Substitutions in an antibody Fv against a Paracoccus DUF2285 domain-containing protein

The target is a DUF2285 domain-containing protein from Paracoccus: MQRLPLIENREPAMAREFQDQPPAGDEPTSYDKEQLTLYLRLLDADRDGAGWQEAFEIIFGIDPSEHPERAEKVFTSHLDRAKWLASSGYLELLIAGRG

The starting Fv, numbered sequentially along each chain: VH: QVQLPESGPRLVKPSETLSLTCSVSGEKIDYFLVIWTWIRQHPGKGLEWIGNIFPSGKTHYSPSLKTRLTISIDTSKNQFYLRLNSATAADTAVYYCARPDLDYDDNIVTPRGMPVWGQGTTVTVSS VL: DIVMTQSPLSLPVTPGEPASISCRSSQSLLNDNGITFLDWYLQKPGQSPQLLIYLVSNRASGVPDRFSGSGSGTYFTLKISRVEAEDVGVYYCMQAFQFLSTFGQGTKVEIK

A model of the two together, with the target as the first chain:
Amino acid sequence: MQRLPLIENREPAMAREFQDQPPAGDEPTSYDKEQLTLYLRLLDADRDGAGWQEAFEIIFGIDPSEHPERAEKVFTSHLDRAKWLASSGYLELLIAGRG
Amino acid sequence: QVQLPESGPRLVKPSETLSLTCSVSGEKIDYFLVIWTWIRQHPGKGLEWIGNIFPSGKTHYSPSLKTRLTISIDTSKNQFYLRLNSATAADTAVYYCARPDLDYDDNIVTPRGMPVWGQGTTVTVSS
Amino acid sequence: DIVMTQSPLSLPVTPGEPASISCRSSQSLLNDNGITFLDWYLQKPGQSPQLLIYLVSNRASGVPDRFSGSGSGTYFTLKISRVEAEDVGVYYCMQAFQFLSTFGQGTKVEIK
Repeated sequence: MQRLPLIENREPAMAREFQDQPPAGDEPTSYDKEQLTLYLRLLDADRDGAGWQEAFEIIFGIDPSEHPERAEKVFTSHLDRAKWLASSGYLELLIAGRG
Repeated sequence: QVQLPESGPRLVKPSETLSLTCSVSGEKIDYFLVIWTWIRQHPGKGLEWIGNIFPSGKTHYSPSLKTRLTISIDTSKNQFYLRLNSATAADTAVYYCARPDLDYDDNIVTPRGMPVWGQGTTVTVSS
Repeated sequence: DIVMTQSPLSLPVTPGEPASISCRSSQSLLNDNGITFLDWYLQKPGQSPQLLIYLVSNRASGVPDRFSGSGSGTYFTLKISRVEAEDVGVYYCMQAFQFLSTFGQGTKVEIK
């Protein structure tokens, strides 16, 4: 099974219920474990240079145009959290199934 | 297409450090779903997993080599490295770098084998 | 550390006949999500290893359907339904549990 490209026509893996921003903290949370796929998709979209509105709709399953300021804040807060998890080394622990 | 040529000195003297480079082409080495891997094969013997490195720098090492082994990464050069201190004749082998394929679905990250390997480089440890 | 034990270590074969290789792990390779981390590789003479089967039973791209994998827990089997001359080489099982890997000793398949 191949890695999911964010822009191609594929039924998205729907994010579990999400908060407007991830809980803050300097360690991974239970929310972070539940949203691991969402974070990985956000990081892939960022690496590929995808526009945030398209990536948001694919990843979060919601039309960003209905509430664009809220959608952008949801997108950026989750992407920032994902980048922090990746740079801190915690992402590798979540990938291995340890929190 | 991803390619993983290995390079380094082919002859290493006993007690010196065996140092190898894997140069990654066709893909950026800092992709977070990749685990860059070293494997070796002694003459006439089977494959031995040495260790791996995540782009963050986090490593896992074979217990038998752990005390002598360092794997490192340089994202600016798109390379990762193997250093094995205090080389002996027992370290004579063909050394491979490899790239596991990872996939994720439903909050599960699943390794899907190592479909990409370098061509291998032979290192001889001899006086 | 997970030890992988293959049997047999040498397997002479006649082209056109089936072949079977077993692999045992010292502990279960099954995780809490129902995924079993066992792969198979073939190293043909003079070549780098190539992936044959991942996650017990999934053929890698380009691998003929005469190759199949099965098993669960700690015991696994690679089967070749009809051996061809190009199938000679050394077959390895490998565990990939939690991103740590170990290989079996290898099974040398050769035409008798």

Every structure and every effect on binding here is a computational prediction, not a measurement.

Step 1. The first substitutions are heavy-chain Phe54Ile + Tyr104Asn. Phe54, in CDR-H2, rests against target Glu92, while Tyr104, in CDR-H3, contacts target Arg3, Thr37, Leu40 and Arg41 and hydrogen-bonds to Asp44. Applied to this binder, the pair is predicted to be detrimental to binding, so the starting design remains the incumbent, the best so far. The variant has no reliable placement on the target. Losing two aromatic rings probably costs packing, and Asn may be too short to reach Asp44.

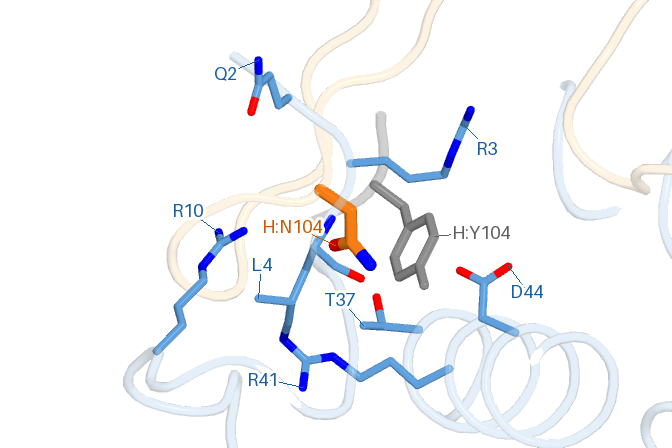
Heavy-chain Tyr104Asn, laid onto the earlier pose near target Thr37, Arg41 and Asp44, with the old side chain gray, the new one orange and target residues blue. Dashes in these pictures mark polar contacts in a single prediction; the description keeps to bonds found in a majority of the models.

Step 2. Next comes heavy-chain Phe32Ala + Asp101Gln. Phe32, in CDR-H1, lies against target Leu40, Leu43, Asp44 and Leu91; Asp101, in CDR-H3, has no lasting contact. Basically, the pair pushes predicted binding downward, and the binding mode becomes uncertain. A methyl group cannot cover a leucine-rich patch as a phenyl ring does, which makes Phe32Ala the likelier cause, though Asp101 could matter for loop shape.

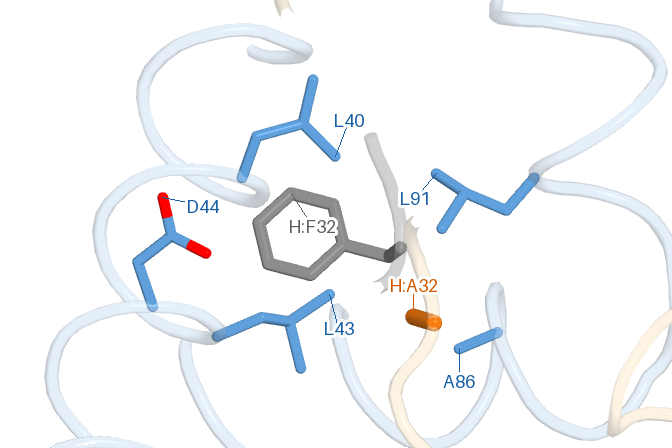
Heavy-chain Phe32Ala with target Leu40, Leu43, Asp44 and Leu91.

Step 3. In heavy-chain Tyr31Asp + Asp106Leu, both original residues make polar contacts. Tyr31 hydrogen-bonds to target Asp44 and leans on Arg47, and Asp106 forms a salt bridge with target Arg16. With these substitutions in place, the target is predicted to be engaged worse than by the incumbent. No dependable pose emerges. Plausibly, Asp31 brings a like charge toward Asp44 while Leu106 gives up the ion pair.

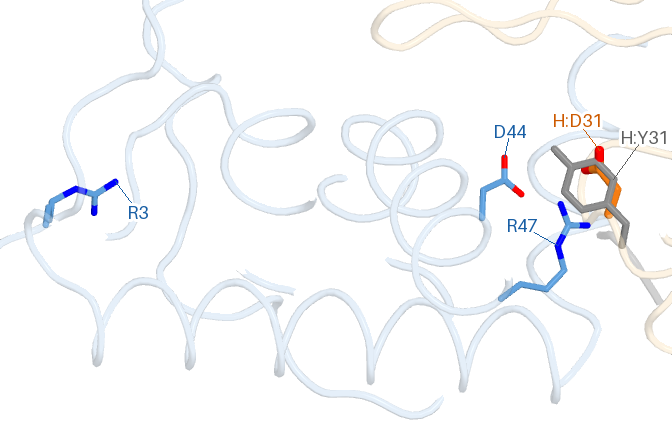
Heavy-chain Tyr31Asp with target Arg3, Asp44 and Arg47.

Step 4. Heavy-chain Tyr31His + light-chain Phe99Met changes the same tyrosine beside target Asp44 and Arg47, along with a CDR-L3 residue that only grazes target Ile95. Owing to the pair, the modelled complex weakens, and its geometry is left unresolved. His keeps a ring and can donate a hydrogen bond, but it may lack the reach of the tyrosine hydroxyl.

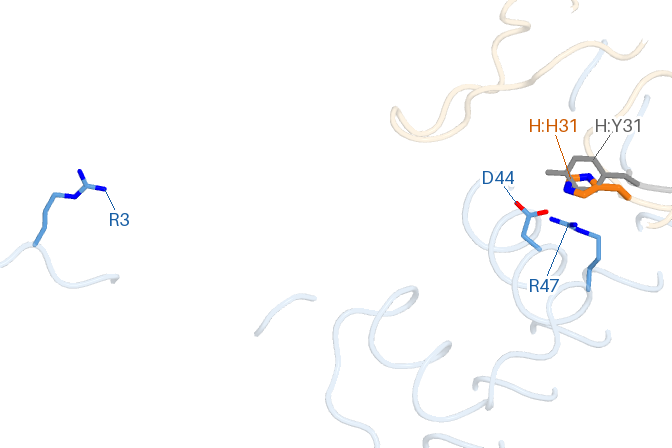
Heavy-chain Tyr31His with target Arg3, Asp44 and Arg47.

Step 5. Heavy-chain Asp101Arg + light-chain Phe99His reverses a charge that makes no regular contact and replaces the ring brushing target Ile95. Judged against the incumbent, this variant's predicted hold on the target is looser. It cannot be placed with confidence, and such sparse original contacts do not explain why. An indirect effect on the CDR3 loops is possible.

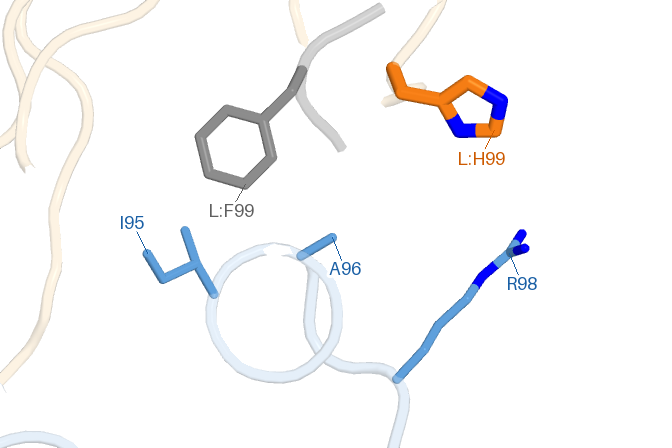
Light-chain Phe99His, laid onto the earlier pose near target Ile95, Ala96 and Arg98.

Step 6. Heavy-chain Arg99Phe + light-chain Phe99Ile alters position 99 of each chain. The arginine, at the base of CDR-H3, has no consistent target contact, and the phenylalanine just skims target Ile95. Applied to this binder, the pair is predicted to be beneficial, and it becomes the incumbent. Neither new side chain touches the target steadily. Instead, heavy-chain Glu27 gains a salt bridge with target Arg47, and heavy-chain Lys58 settles against target Glu92. The benefit therefore looks indirect, perhaps through how the loops sit, and cannot be assigned to either substitution.

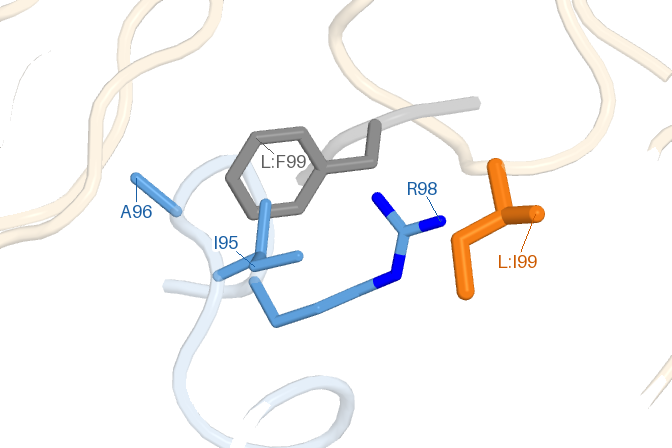
Light-chain Phe99Ile with target Ile95, Ala96 and Arg98.

Step 7. Heavy-chain Phe99Ile + light-chain Gln98Val replaces the newly installed ring and a CDR-L3 glutamine, neither in steady contact with the target. Basically, this pushes predicted binding sharply downward, leaving no trustworthy pose. Direct contacts offer no explanation. Both new residues are beta-branched, which might disturb the loop conformations.

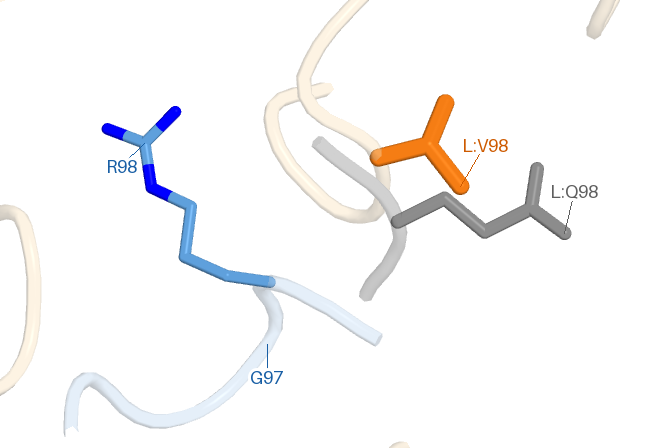
Light-chain Gln98Val with target Gly97 and Arg98.

Step 8. Heavy-chain Val109Ile + light-chain Phe97Tyr makes two small additions. Val109, in CDR-H3, contacts target Leu36 and Ile95 and shares a backbone hydrogen bond with Ala96; Phe97, in CDR-L3, lightly touches target Gly97 and Arg98. With these in place, the target is predicted to be engaged far better than by the incumbent, and both are carried forward. Ile109 keeps the valine's contacts and also reaches target Leu40, while Tyr97 lies against target Gly99. The extra carbon probably fills the hydrophobic patch more completely, although the tyrosine may share the credit.

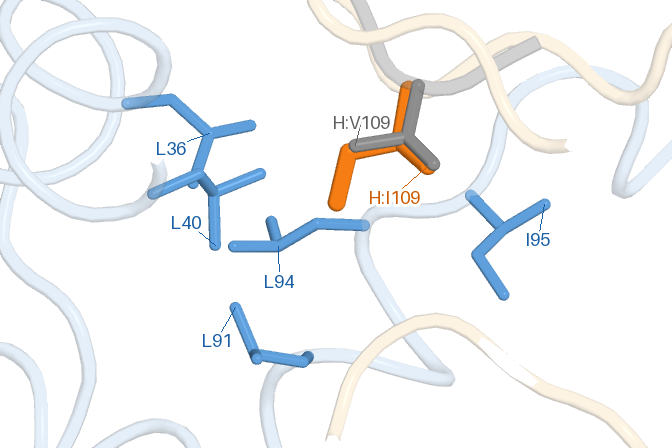
Heavy-chain Val109Ile with target Leu36, Leu40, Leu91, Leu94 and Ile95.

Step 9. Heavy-chain Leu33Ala + Phe54Ile trims two hydrophobic residues. Leu33 sits on target Leu40, and Phe54 now spans target Glu92 and Ile95. Owing to the pair, the modelled complex weakens greatly and has no well-defined arrangement. Reduced nonpolar coverage is the likely reason. Phe54Ile also features in step 1, but neither step tests it alone.

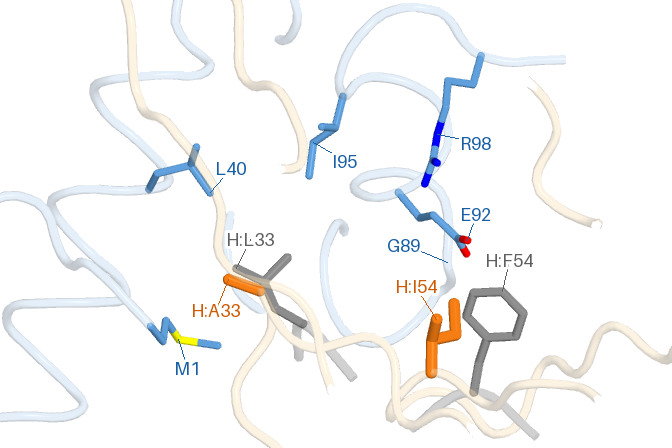
Heavy-chain Leu33Ala + Phe54Ile with target Leu40, Glu92 and Ile95.

Step 10. Heavy-chain Phe32Ile + Leu33Trp reshapes the CDR-H1 neighbors that meet at target Leu40, with Phe32 also covering Leu43, Asp44 and Leu91. Judged against the incumbent, the variant's predicted hold is much looser. Where it would sit is unclear. Both positions stay hydrophobic, so shape seems to matter: Ile lacks the flat ring, and Trp may be too bulky for the leucine's space.

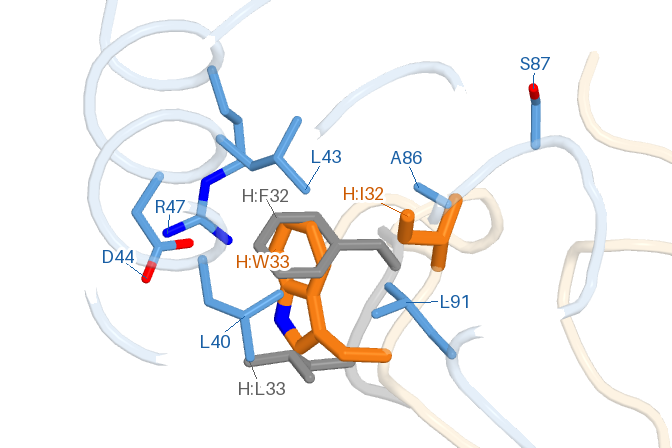
Heavy-chain Phe32Ile + Leu33Trp, laid onto the earlier pose near target Leu40, Leu43, Asp44 and Leu91.

Step 11. Heavy-chain Asn107Ser + Thr110Pro falls within CDR-H3. Asn107 hydrogen-bonds to the backbone of target Glu34, Leu36 and Thr37, bonds further with Thr37 and rests on Glu34; Thr110 only brushes target Ala96. Applied to this binder, the pair is predicted to be severely detrimental, with no credible pose. An amide can donate and accept hydrogen bonds across a span that Ser probably cannot match. Proline could also distort the backbone next to Ile109.

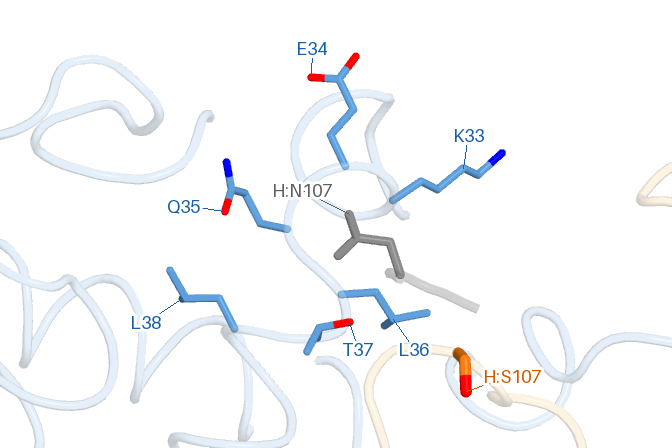
Heavy-chain Asn107Ser, laid onto the earlier pose near target Glu34, Leu36 and Thr37.

Step 12. Heavy-chain Phe32Thr + Thr110Asn changes the ring on target Leu40, Leu43, Asp44 and Leu91, plus the threonine at the edge of target Ala96. Basically, this pushes predicted binding far downward, and the Fv finds no settled position. A small polar residue presumably covers the leucines poorly, though Asn110 may contribute.

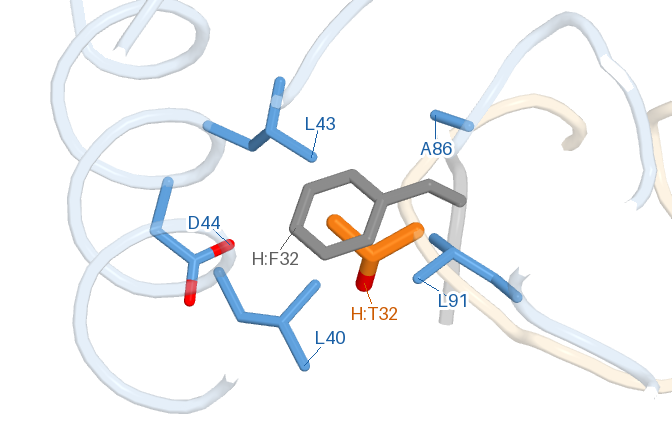
Heavy-chain Phe32Thr, laid onto the earlier pose near target Leu40, Leu43, Asp44 and Leu91.

Step 13. Heavy-chain Glu27Leu + Phe32Ser replaces the salt-bridge partner of target Arg47 and the same ring on the leucine patch. With these in place, the target is predicted to be engaged far worse than by the incumbent. Leu27 makes no stable contact, and Ser32 only grazes target Leu40, Leu43 and Asp44. CDR-H1 thus loses both an ion pair and hydrophobic packing, and either could account for the drop.

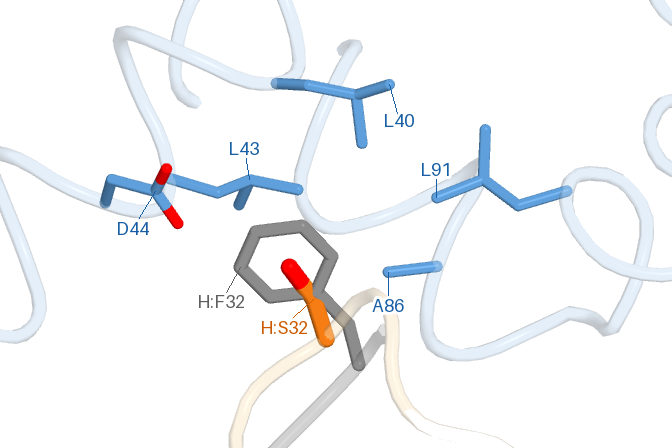
Heavy-chain Phe32Ser with target Leu40, Leu43, Asp44 and Leu91.

Step 14. Heavy-chain Lys28Ser + Asp105Ser removes two peripheral charges. Lys28, in CDR-H1, has no persistent contact, and Asp105, in CDR-H3, just reaches target Thr37. Owing to the pair, the modelled complex strengthens, making this the new incumbent. Ser28 still has no steady partner, Ser105 skims target Arg10 and Thr37, and heavy-chain Phe32 loses its contact with target Leu91. These contacts do not explain the gain. Small neutral residues may simply be easier to accommodate at the rim.

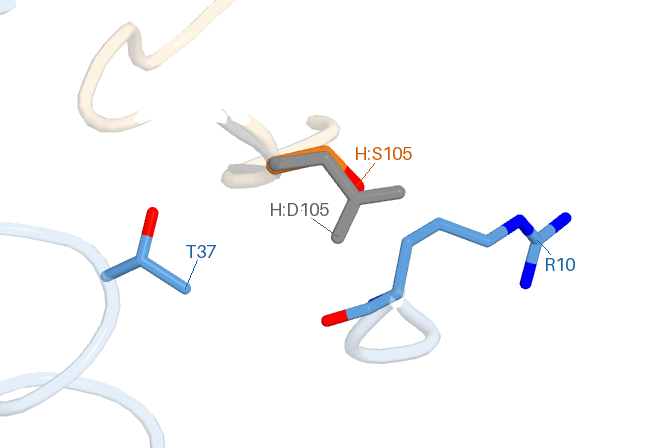
Heavy-chain Asp105Ser, with the old binder laid onto the new pose, near target Arg10 and Thr37.

Step 15. In heavy-chain Phe32His + Pro55Phe, the original Phe32 covers target Leu40, Leu43 and Asp44, while Pro55, in CDR-H2, makes no regular contact. Judged against the incumbent, the variant's predicted hold is far looser. The pose moves, His32 has no stable contact, and Phe55 only brushes target Ala86. Heavy-chain Asn107 gains packing on target Leu36, and Ile109 a backbone bond to target Leu94. However, the heavy chain loses the Glu27 bridge to target Arg47, the Tyr31 bond to target Asp44 and the Tyr104 packing on target Thr37. A polar ring may suit the leucines badly, and removing proline may reshape CDR-H2.

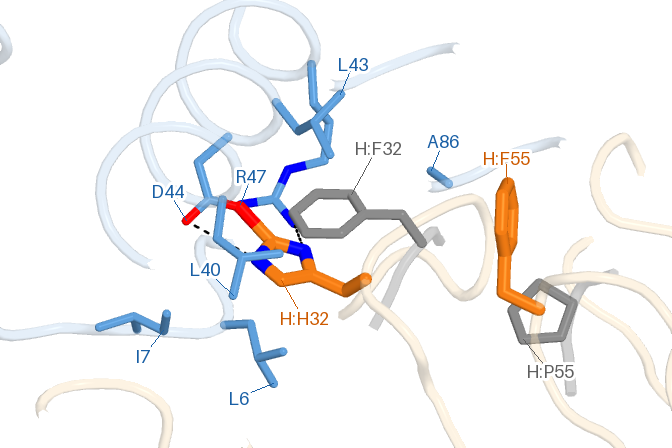
Heavy-chain Phe32His + Pro55Phe with target Leu40, Leu43, Asp44, Arg47 and Ala86.

Step 16. Heavy-chain Phe32His + Pro100Glu combines the same change over target Leu40, Leu43 and Asp44 with one at a CDR-H3 proline lacking steady contact. Applied to this binder, the pair is predicted to be strongly detrimental. In a shifted pose, His32 meets target Leu43 and Ala86, and Glu100 forms a salt bridge with target Arg98. Heavy-chain Leu102, Asn107 and Pro111 gain packing on target Ile95, Leu36 and Arg98, respectively. Lost are the backbone bonds from heavy-chain Tyr104 to target Thr37 and light-chain Tyr97 to target Arg98, along with Asn107's packing on target Glu34. The new ion pair apparently cannot make up for the disturbed fit.

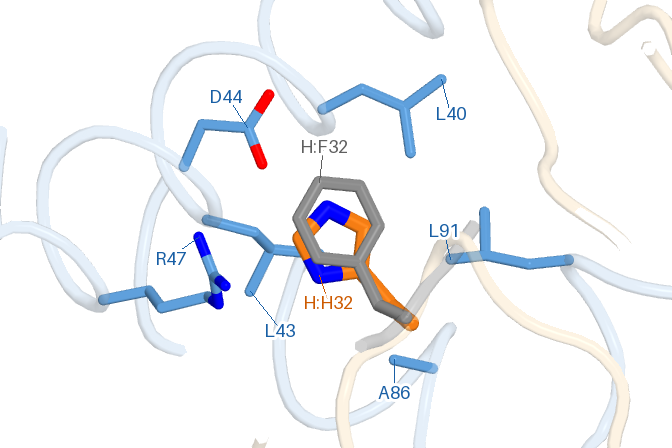
Heavy-chain Phe32His with target Leu40, Leu43, Asp44 and Ala86.

Step 17. Next is heavy-chain Tyr31Leu + light-chain Ile99His. Tyr31 now lies against target Ile7, Asp44 and Arg47 and still hydrogen-bonds to Asp44; Ile99 has no lasting contact. Basically, the pair pushes predicted binding steeply downward, and no convincing pose remains. Leu cannot supply that hydrogen bond, which fits a need for both the reach and the hydroxyl of tyrosine. Light-chain His99 also appears in step 5, though, and may share the blame.

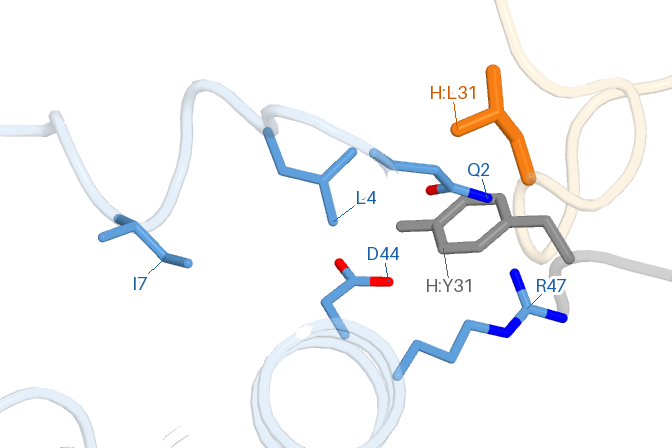
Heavy-chain Tyr31Leu with target Ile7, Asp44 and Arg47.

Step 18. Heavy-chain Tyr104His + Ser105Lys changes adjacent CDR-H3 residues. Tyr104 rests on target Thr37 and Leu40, bonds to Thr37 through its backbone and hydrogen-bonds to Asp44; Ser105 grazes target Arg10 and Thr37. With these in place, the target is predicted to be engaged much worse than by the incumbent. His104 retains the backbone bond and the Leu40 contact but loses the Asp44 bond and the Thr37 packing. Lys105 only skims Thr37, while heavy-chain Phe32 regains target Leu91. As with Asn in step 1, the shorter side chain probably falls short of Asp44, and a lysine near target Arg10 may add repulsion.

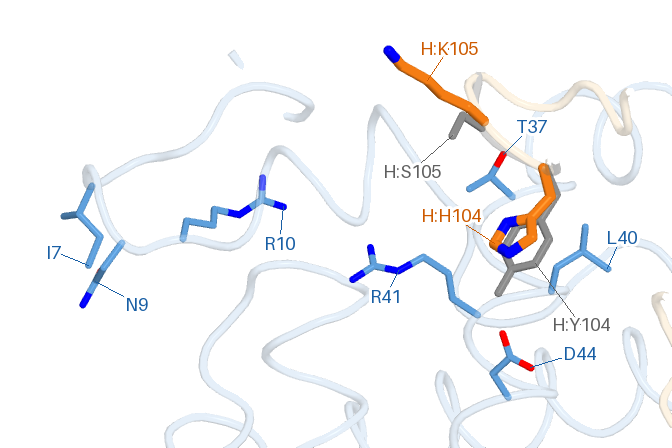
Heavy-chain Tyr104His + Ser105Lys with target Arg10, Thr37, Leu40 and Asp44.

The overall best is the step 14 design, carrying heavy-chain Lys28Ser + Arg99Phe + Asp105Ser + Val109Ile and light-chain Phe97Tyr + Phe99Ile. It is predicted to bind far better than the start, with a confidently modelled interface.

Its sequence is: VH: QVQLPESGPRLVKPSETLSLTCSVSGESIDYFLVIWTWIRQHPGKGLEWIGNIFPSGKTHYSPSLKTRLTISIDTSKNQFYLRLNSATAADTAVYYCAFPDLDYSDNIITPRGMPVWGQGTTVTVSS VL: DIVMTQSPLSLPVTPGEPASISCRSSQSLLNDNGITFLDWYLQKPGQSPQLLIYLVSNRASGVPDRFSGSGSGTYFTLKISRVEAEDVGVYYCMQAYQILSTFGQGTKVEIK

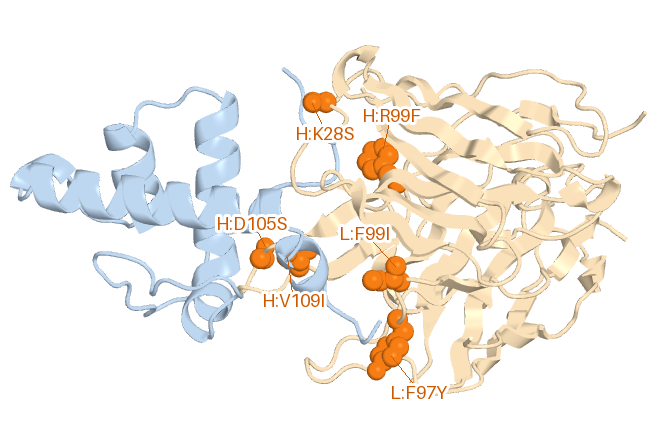
The whole final complex, with the target pale blue, the binder pale orange and side chains that differ from the start as orange spheres.

Since every step changes two residues, the preferences at single positions are inferences. The predictions favor close hydrophobic coverage of target Leu36, Leu40, Leu43, Leu91 and Ile95, supplied by heavy-chain Phe32, Leu33, Phe54 and Ile109. Around that patch, they favor long hydrogen-bond donors for target Asp44 (heavy-chain Tyr31 and Tyr104), an acid for target Arg47 (heavy-chain Glu27) and an amide for the backbone at target Glu34, Leu36 and Thr37 (heavy-chain Asn107).

The final model also pairs the backbones of heavy-chain Ile109 and light-chain Tyr97 with target Ala96 and Arg98, respectively, and sets heavy-chain Phe99 against target Leu4. Serines at heavy-chain 28 and 105 suit the rim.

The predictions argue against smaller or more polar residues at heavy-chain 32, shortening either tyrosine at target Asp44, shrinking or enlarging heavy-chain Leu33, and adding or removing prolines in the heavy-chain loops. What they favor is keeping the aromatic and hydrogen-bonding anchors while making modest packing additions and adjusting the residues around them.